The target was a ubiquitin-like domain-containing protein from candidate division MSBL1.

Target sequence: MKVRVTIREEIKEGTGPTSIKIPIKEQETIDTLLIKLSRRNPELVESILDPRTGNIKEEFNVHLNGRSIRKIKGLHTRLKDKDEITIQVSKN

Starting antibody Fv, numbered sequentially along each chain: VH: QVQLVQSGGGVVQPRRSLRLSCAASGFTYNNYLDHWVRQAPGKGLEWVAVINASGSTTYYADSVKGRFTVSRDNSKNTLYLQMNSLRAEDTSVYYCARSNIFFPGSRTFTFPMETWGQGTLVTVSS VL: QPVLTQPPSASGSPGQRVTISCSGSSSISGGYYINWYQQLPGTAPKLLIYSNNNRASGVPDRFSGSKSGTSASLAISGLQSEDEAVYYCAAWVDEDSLYTVFGGGTKLTVL

Backbone model:
């Protein structure tokens, strides 16, 4: 099983969106996906996680198939094969 | 104070089953991994299994795959290791350990096992 | 199978500096990070060093870690009798899983 993680341009300076596929197990959740992403893109994961709590910083959103994971189960949101995950700056 | 308190060890015959427990308290992090690590008498540390905070994601060492199951009950803050089809070579002190997914000053996740349980002995003997 | 190799023993006199190596097998490319653990006799392991070179809370600065490619080292300066223990390196070596590998351990004797 694999998911696609898209990193929006505003997080990764000066380039277009970056997209990678990451292998997952059945019932894997966002927290372990971010662990696997951290080895591939450590600067991104370092910038979006709060080092004191391990939570996603308020200035960032993670979307699962267009829906904010904050409106699902946050880091415990379950993943399926071919899910689309987008990491972006929060808009207001 | 963060703490992992273990229970459930003992002496058991080969091909029987045993369940180990590891109760967590004092933790405020919600983004962590829990591990089982074992140590046979006079031997080194052997990683056994890992489970994430929600309990949804598990990985196992090849030596235990298909026989051992890691699980958790978050209503009790308790980690479990179900050990089936036990063999003499499973005789070990079993430790539970917790790693915060993100350490202050780290640039990437490395699973530092910051907190360890006290260990529980499992002896598999006929 | 990924393997972390440590010498089975090391020794030093009080006040000296000792290094303990940890080498990844040729099947492991560089790019992983090493954690180091101390195990005193009869006790659970204790985290010393995480992510190659960061000391865990409460660990004296005479403990230090380094890594270059597939080779890592734990250094203990100002060696003390209470440093007599077994030292393990460990790493997450498979980026598509959450597997941890421990080295075989190094028994440090203080002479």
């Amino acid at each position: 099983m694999k998911v696609r993680v898209t990193i929006r341009e505003e997080i990764k300076e000066g380039t277009g969106p970056t997209s990678i596929k990451i292998p997952i197990k059945e019932q894997e959740t966002i927290d372990t996906l971010l662990i696997k992403l951290s080895r591939r893109n450590p600067e991104l994961v370092e910038s979006i996680l709060d080092p004191r709590t391990g939570n996603i910083k308020e200035e960032f959103n993670v979307h699962l198939n267009g829906r904010s994971i904050r409106k699902i189960k946050g880091l415990h949101t379950r993943l399926k094969d071919k899910d689309e995950i987008t990491i972006q700056v929060s808009k207001n | 104070q963060v703490q992992l308190v273990q229970s459930g060890g003992g002496v058991v015959q080969p091909r029987r089953s045993l369940r180990l427990s590891c109760a967590a308290s004092g933790f405020t992090y919600n983004n962590y991994l829990d591990h089982w690590v074992r140590q046979a008498p006079g031997k080194g540390l052997e990683w056994v299994a890992v489970i994430n905070a929600s309990g949804s994601t598990t990985y196992y060492a090849d030596s235990v795959k298909g026989r051992f199951t890691v699980s958790r009950d978050n209503s009790k803050n308790t980690l479990y290791l179900q050990m089936n089809s036990l063999r003499a070579e499973d005789t070990s002190v079993y430790y539970c350990a917790r790693s915060n997914i993100f350490f202050p000053g780290s640039r990437t996740f490395t699973f530092p096992m910051e907190t360890w349980g006290q260990g529980t002995l499992v002896t598999v003997s006929s | 199978q990924p393997v972390l190799t440590q010498p089975p023993s090391a020794s030093g006199s009080p006040g000296q500096r000792v290094t303990i190596s940890c080498s990844g097998s040729s099947s492991i490319s560089g790019g992983y990070y090493i954690n180091w653990y101390q195990q005193l006799p009869g006790t659970a392991p204790k985290l010393l060093i995480y992510s190659n070179n960061n000391r865990a809370s409460g660990v004296p600065d005479r403990f230090s870690g380094s890594k270059s490619g597939t080779s890592a080292s734990l250094a203990i300066s100002g060696l003390q009798s209470e440093d007599e223990a077994v030292y393990y390196c460990a790493a997450w070596v498979d980026e598509d899983s959450l597997y941890t590998v421990f080295g075989g351990g190094t028994k440090l004797t203080v002479l």

All structures and outcomes here were model predictions, and experiments might show otherwise.

The first design combined heavy-chain S54->L and Y59->Q. S54 had rested against target H76, while Y59 had contacted target K25 and hydrogen-bonded to K36. Predicted binding dropped. Leucine still met H76, but glutamine lost the bond and only grazed K25, which may explain the decline. The starting sequence remained the baseline, to be replaced only by an improvement.

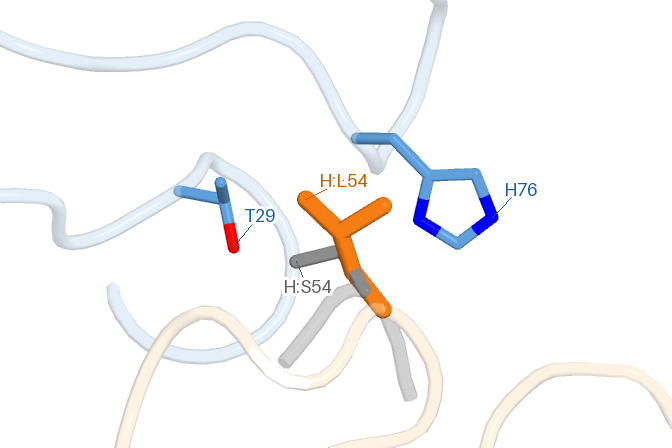
Heavy-chain S54->L beside target T29 and H76, with the old side chain gray, the new one orange and target residues blue. The close-ups each come from a single predicted structure, whose polar contacts are dashed; the description keeps to bonds found in a majority of the models.

Heavy-chain T57->S altered a residue lying against target T32. Compared with the baseline, it was predicted to reduce affinity. Serine only brushed target Q27 and T32, suggesting that threonine's methyl group supplied useful packing.

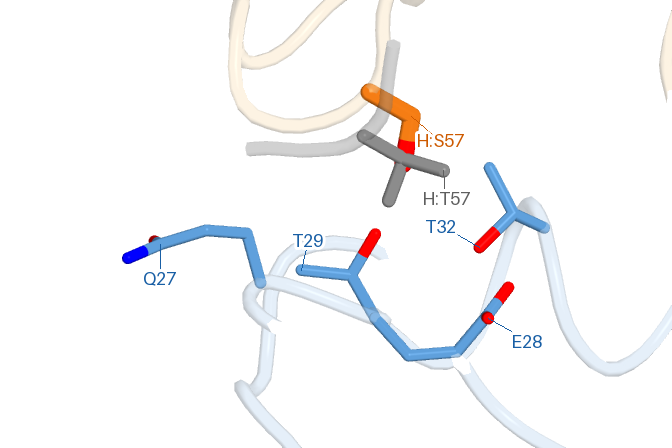
Heavy-chain T57->S with target Q27, E28, T29 and T32.

Light-chain V93->E and D94->W replaced a valine that grazed target R39 and an aspartate with no stable contact. The result was probably a loss in affinity. E93 had no steady partner, and the W94 backbone bonded to R39 while light-chain W92 and E95 each lost a contact with it, apparently a poor exchange.

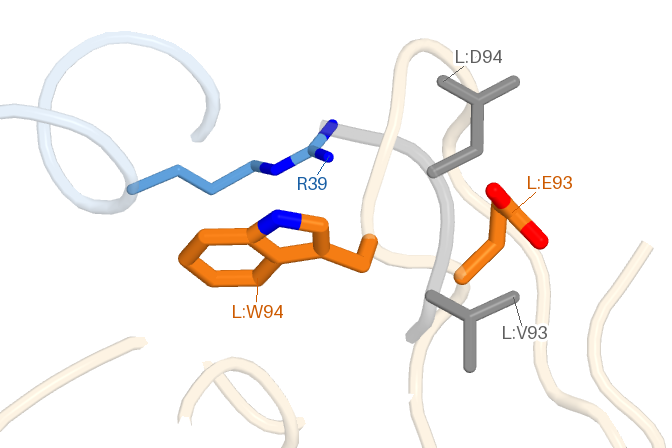
Light-chain D94->W and V93->E with target R39.

Heavy-chain Y59->F removed the hydroxyl from the ring beside target K25 and K36, while heavy-chain S106->R lengthened a residue skimming target E46. In predicted affinity, this design was probably indistinguishable from the baseline, and it was not kept. F59 retained K25 but lost the K36 bond, and R106 stayed peripheral. The ring at 59 may therefore have mattered more than its hydroxyl.

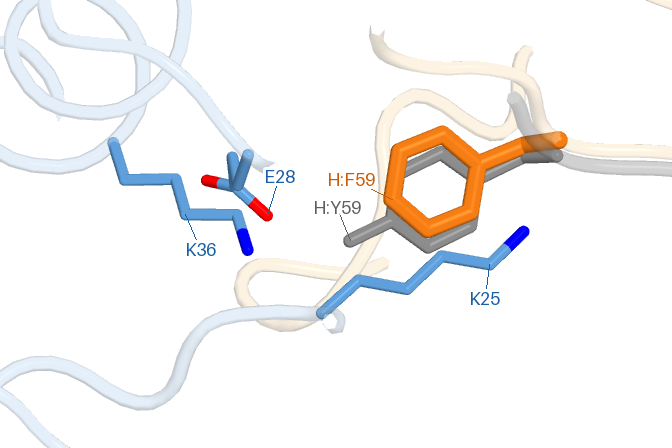
Heavy-chain Y59->F with target K25, E28 and K36.

Heavy-chain T57->F, at the contact with target T32, was paired with light-chain D94->F, at a position without a steady partner. With both, the antibody was expected to bind far less avidly. No reliable bound arrangement emerged, so contacts could not explain the loss or assign it to either substitution.

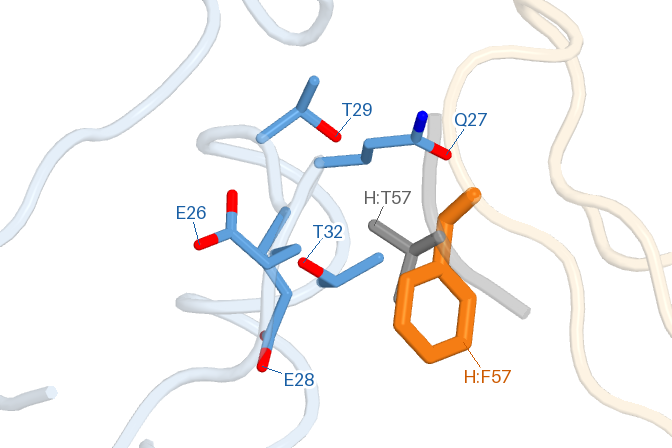
Heavy-chain T57->F with target Q27, E28, T29 and T32.

Heavy-chain N30->Y and L33->W enlarged residues that had, respectively, hydrogen-bonded to target N55 and touched target I35. This design gave a large predicted affinity loss. The antibody again could not be placed with confidence, leaving crowding by the new rings only a conjecture.

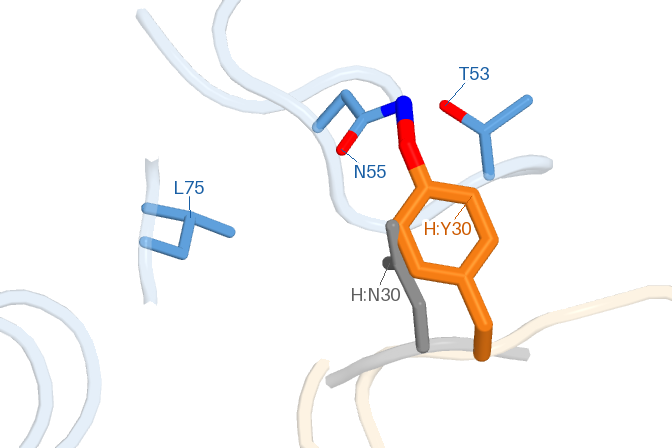
Heavy-chain N30->Y with target T53, N55 and L75.

The next design joined heavy-chain R107->G and T108->S with light-chain W92->F. R107 had formed salt bridges with target E43 and E46, T108 had hydrogen-bonded to target S38, and W92 had engaged target I35 and R39. Predicted binding stayed about level, and the baseline stood. The replacements made faint contacts at most, so the lost interactions were either dispensable or offset within the combination.

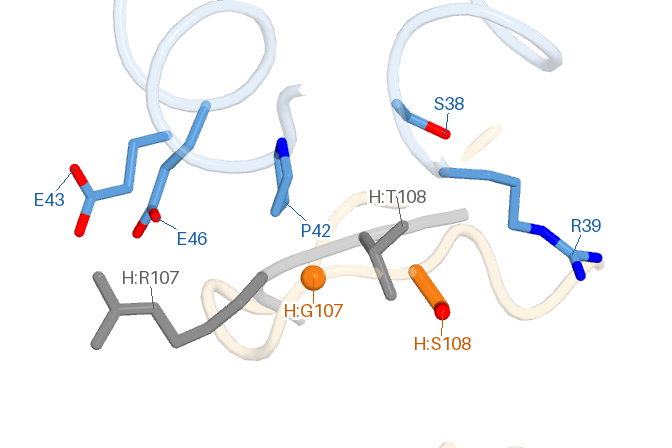
Heavy-chain R107->G and T108->S with target S38, P42, E43 and E46.

Heavy-chain S54->A and F102->Y were introduced with light-chain Y32->L. S54 had touched target H76 and F102 had lain against target E46 and P51, whereas Y32 had no lasting contact. The combination was predicted to enhance affinity and became the baseline. Contacts at the substituted positions were unchanged and did not explain the gain, although neighbouring light-chain Y33 now reached target R39.

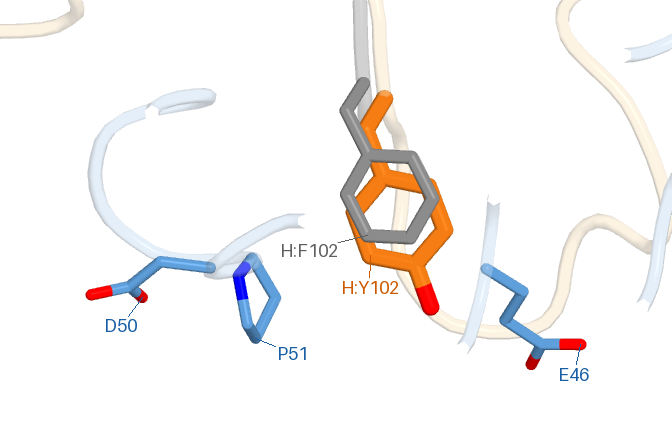
Heavy-chain F102->Y with target E46, D50 and P51.

Light-chain L98->P replaced a leucine resting on target I35. The model pointed to a large loss in affinity. Proline made no stable contact, and light-chain Y33 left target R39. The substitution probably removed hydrophobic cover from I35 and may also have distorted CDR-L3 by constraining its backbone.

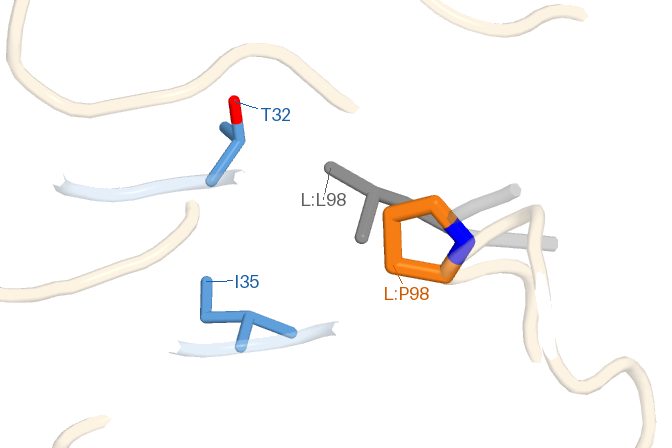
Light-chain L98->P with target T32 and I35.

Heavy-chain N30->D and N31->L altered adjacent CDR-H1 residues. In this baseline, N30 shared a backbone hydrogen bond with target T53, while N31 bonded to the target G54 backbone and touched L75. Binding was predicted to be tighter, and both substitutions were carried forward. D30 added a bond to target N55, and L31 settled against target D31, I35, L49 and G54, bonding to G54 through its own backbone. Leucine plausibly suited this partly hydrophobic patch, though its contribution was not isolated. Meanwhile, heavy-chain Y102 left target E46 and P51, and heavy-chain F103 reached L49.

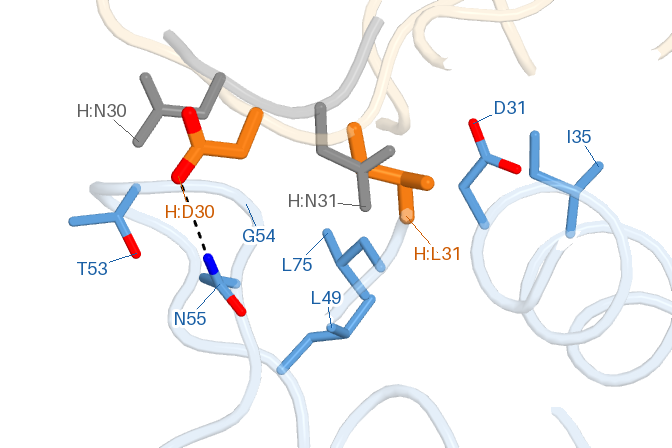
Heavy-chain N31->L and N30->D with target D31, I35, L49, G54 and N55.

Light-chain W92->F was then tested alone, replacing a residue that lay against target I35 and R39 and bonded to R39 through its backbone. With it, the antibody was expected to bind more avidly, and this became the baseline. F92 had no steady target contact, but heavy-chain F103 gained target S38 and P42, and heavy-chain S56 settled against target T29. The smaller ring may have let other loops seat better.

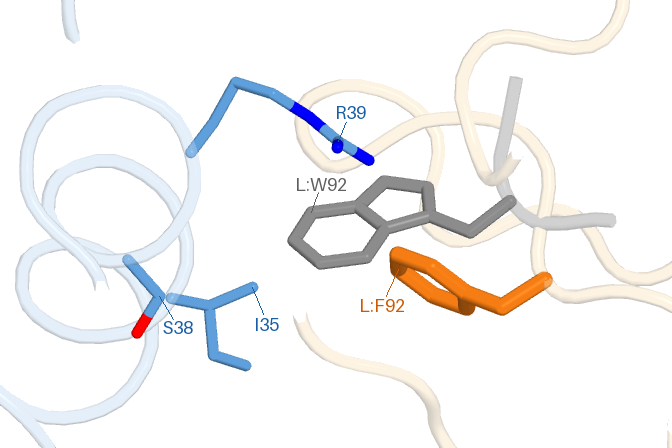
Light-chain W92->F with target I35, S38 and R39.

Heavy-chain D30->N, L31->F and A54->S followed. D30 had bonded to target T53 and N55, L31 had engaged target D31, I35, L49 and G54, and A54 had met target T29, D31 and H76. The design gave a predicted affinity loss. N30 kept both bonds, and F31 extended to target L34 and L75 but lost its backbone bond to G54, while S54 retained only H76. Broader packing apparently did not repay the lost backbone bonds.

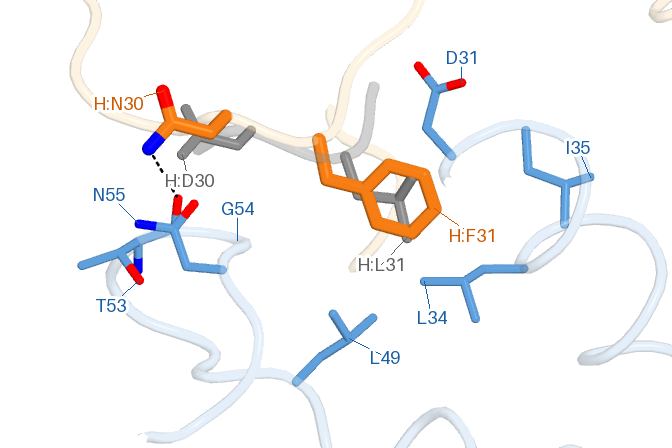
Heavy-chain L31->F and D30->N with target L34, I35, L49, G54 and N55.

Heavy-chain A54->Y, beside target T29, D31 and H76, was combined with light-chain E95->S, where glutamate had touched target I35 and K36 and formed a salt bridge with R39. Predicted binding dropped sharply. Y54 reached target L75 but lost its backbone bond to D31, and S95 merely grazed target R40. Either bulk at 54 or the missing charge pair could have been responsible.

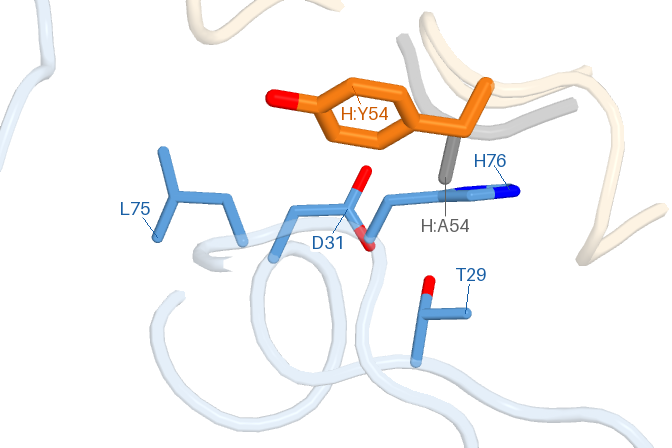
Heavy-chain A54->Y with target T29, D31, L75 and H76.

Heavy-chain Y29->F and light-chain S29->A changed a tyrosine lying along the target loop from P51 to G54 and a serine grazing target R39. The pair was predicted to reduce affinity greatly. F29 held only target R52 and T53, and A29 had no stable contact. The tyrosine hydroxyl may have helped position the ring, although the light-chain substitution could also have contributed.

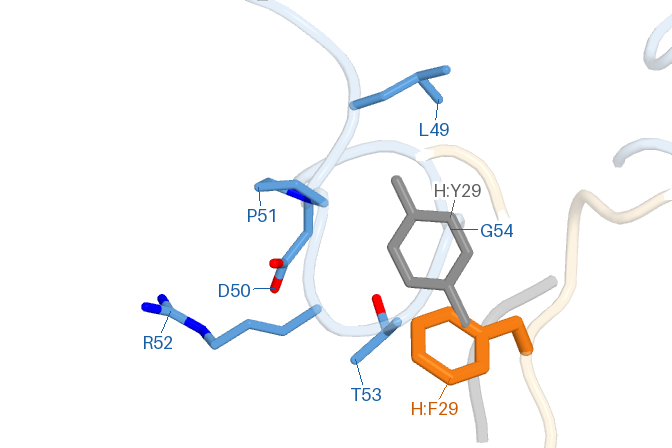
Heavy-chain Y29->F with target P51, R52, T53 and G54.

Heavy-chain Y59->K, F103->R and F109->L came together. Y59 by now only brushed target K25, F103 covered target S38, P42, V45, E46 and L49, and F109 met target S38 and R39. The result was probably a large loss in affinity. K59 sat near the like-charged K25, R103 had no steady contact, and L109 shifted to S38, V45 and L49. Lost aromatic packing and charge repulsion were both plausible causes.

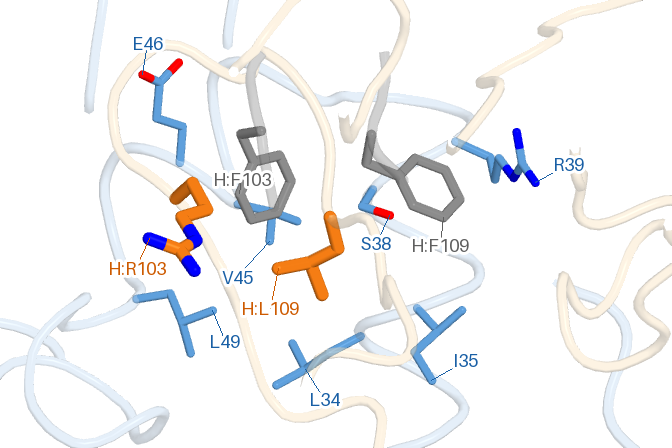
Heavy-chain F109->L and F103->R with target S38, R39, V45, E46 and L49.

Heavy-chain Y29->H and F111->H replaced the rings on the target P51 to G54 loop and on target I35, respectively. Modelled binding was far looser than for the baseline. H111 still touched I35, but H29, like F29, kept only R52 and T53. Incomplete coverage of the loop, or a more polar ring against I35, may have been costly.

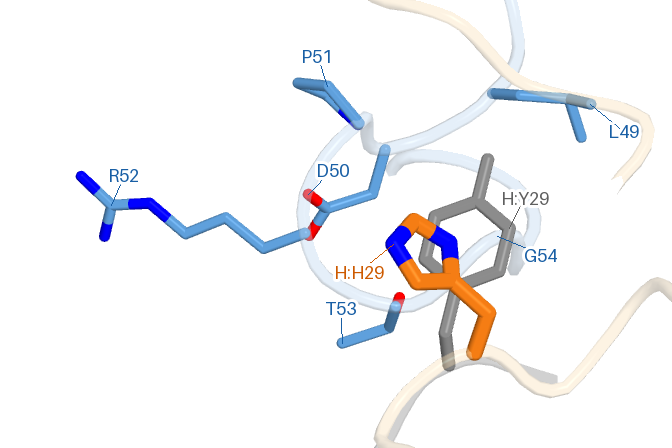
Heavy-chain Y29->H with target P51, R52, T53 and G54.

Heavy-chain L31->F and A54->S, at residues with backbone bonds to target G54 and D31, respectively, recurred alongside light-chain S29->I, at the edge of target R39. With these, the antibody was expected to bind much less avidly. F31 again packed more widely and S54 bonded to target T29, but both backbone bonds disappeared, and I29 found no steady partner. This supported a preference for the leucine and alanine pairing, without separating the two.

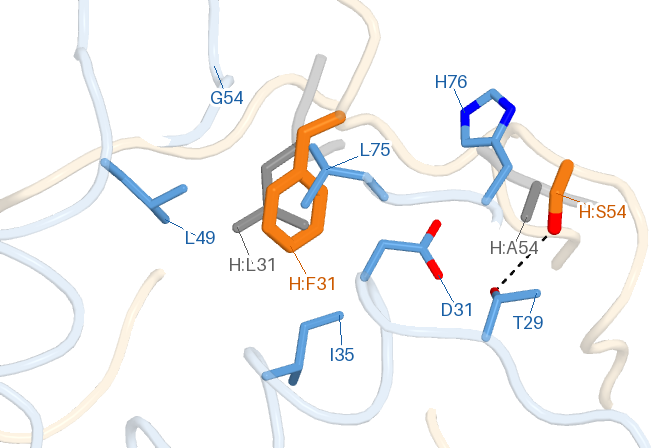
Heavy-chain L31->F and A54->S with target T29, D31, I35, G54 and H76.

Heavy-chain T108->L altered a residue that only skimmed target R39 and P42. It gave a predicted affinity loss. Leucine remained peripheral, while heavy-chain F103 lost target P42 and light-chain E95 lost target I35, suggesting that the larger side chain unsettled other contacts.

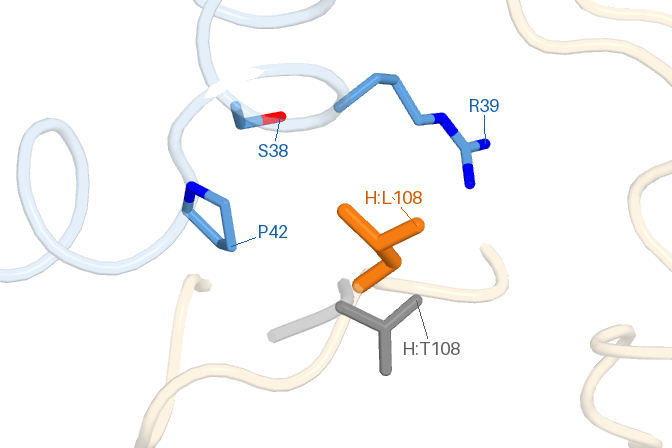
Heavy-chain T108->L with target S38, R39 and P42.

The best design carried heavy-chain N30->D, N31->L, S54->A and F102->Y with light-chain Y32->L and W92->F. It was predicted to bind far better than the starting antibody, through a confidently modelled interface.

Its sequence was: VH: QVQLVQSGGGVVQPRRSLRLSCAASGFTYDLYLDHWVRQAPGKGLEWVAVINAAGSTTYYADSVKGRFTVSRDNSKNTLYLQMNSLRAEDTSVYYCARSNIYFPGSRTFTFPMETWGQGTLVTVSS VL: QPVLTQPPSASGSPGQRVTISCSGSSSISGGLYINWYQQLPGTAPKLLIYSNNNRASGVPDRFSGSKSGTSASLAISGLQSEDEAVYYCAAFVDEDSLYTVFGGGTKLTVL

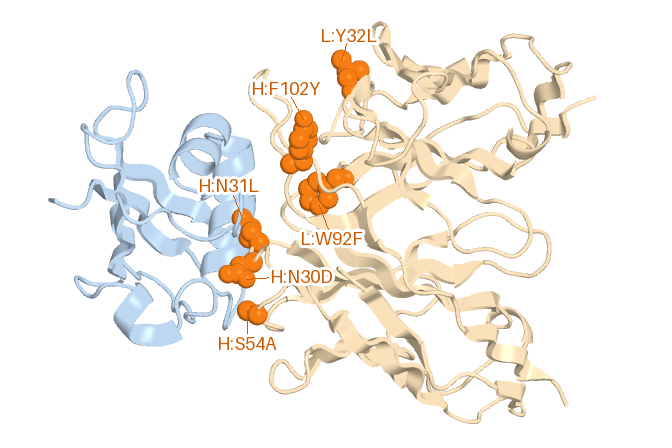
The whole final complex, with the target pale blue, the antibody pale orange and the substituted side chains as orange spheres.

Overall, the predictions favored hydrophobic cover for the target's helical face and adjoining L49. Heavy-chain L31 and F111 and light-chain L98 surrounded target I35, while the rings of heavy-chain F103 and F109 lay across target residues from S38 to L49. The target loop from P51 to N55 was best served by heavy-chain tyrosine at 29, a small hydrogen-bonding residue at 30 and leucine at 31. Near target T29, D31 and T32, the favored heavy-chain residues were compact: N52, A54, S56 and T57. Complementary charges completed the site, with light-chain E95 and D96 facing target R39 and K36, and heavy-chain R107, possibly dispensable, facing target E43. Phenylalanine was preferred to tryptophan at light-chain 92.

The predictions disfavored proline at light-chain 98, serine at heavy-chain 57 and leucine at heavy-chain 108. Less certainly, because these substitutions came in combinations, they also argued against bulky residues at heavy-chain 54, phenylalanine at heavy-chain 31, positive charge beside target K25, removal of light-chain E95's charge, and replacement of the aromatic residues at heavy-chain 29, 103, 109 and 111.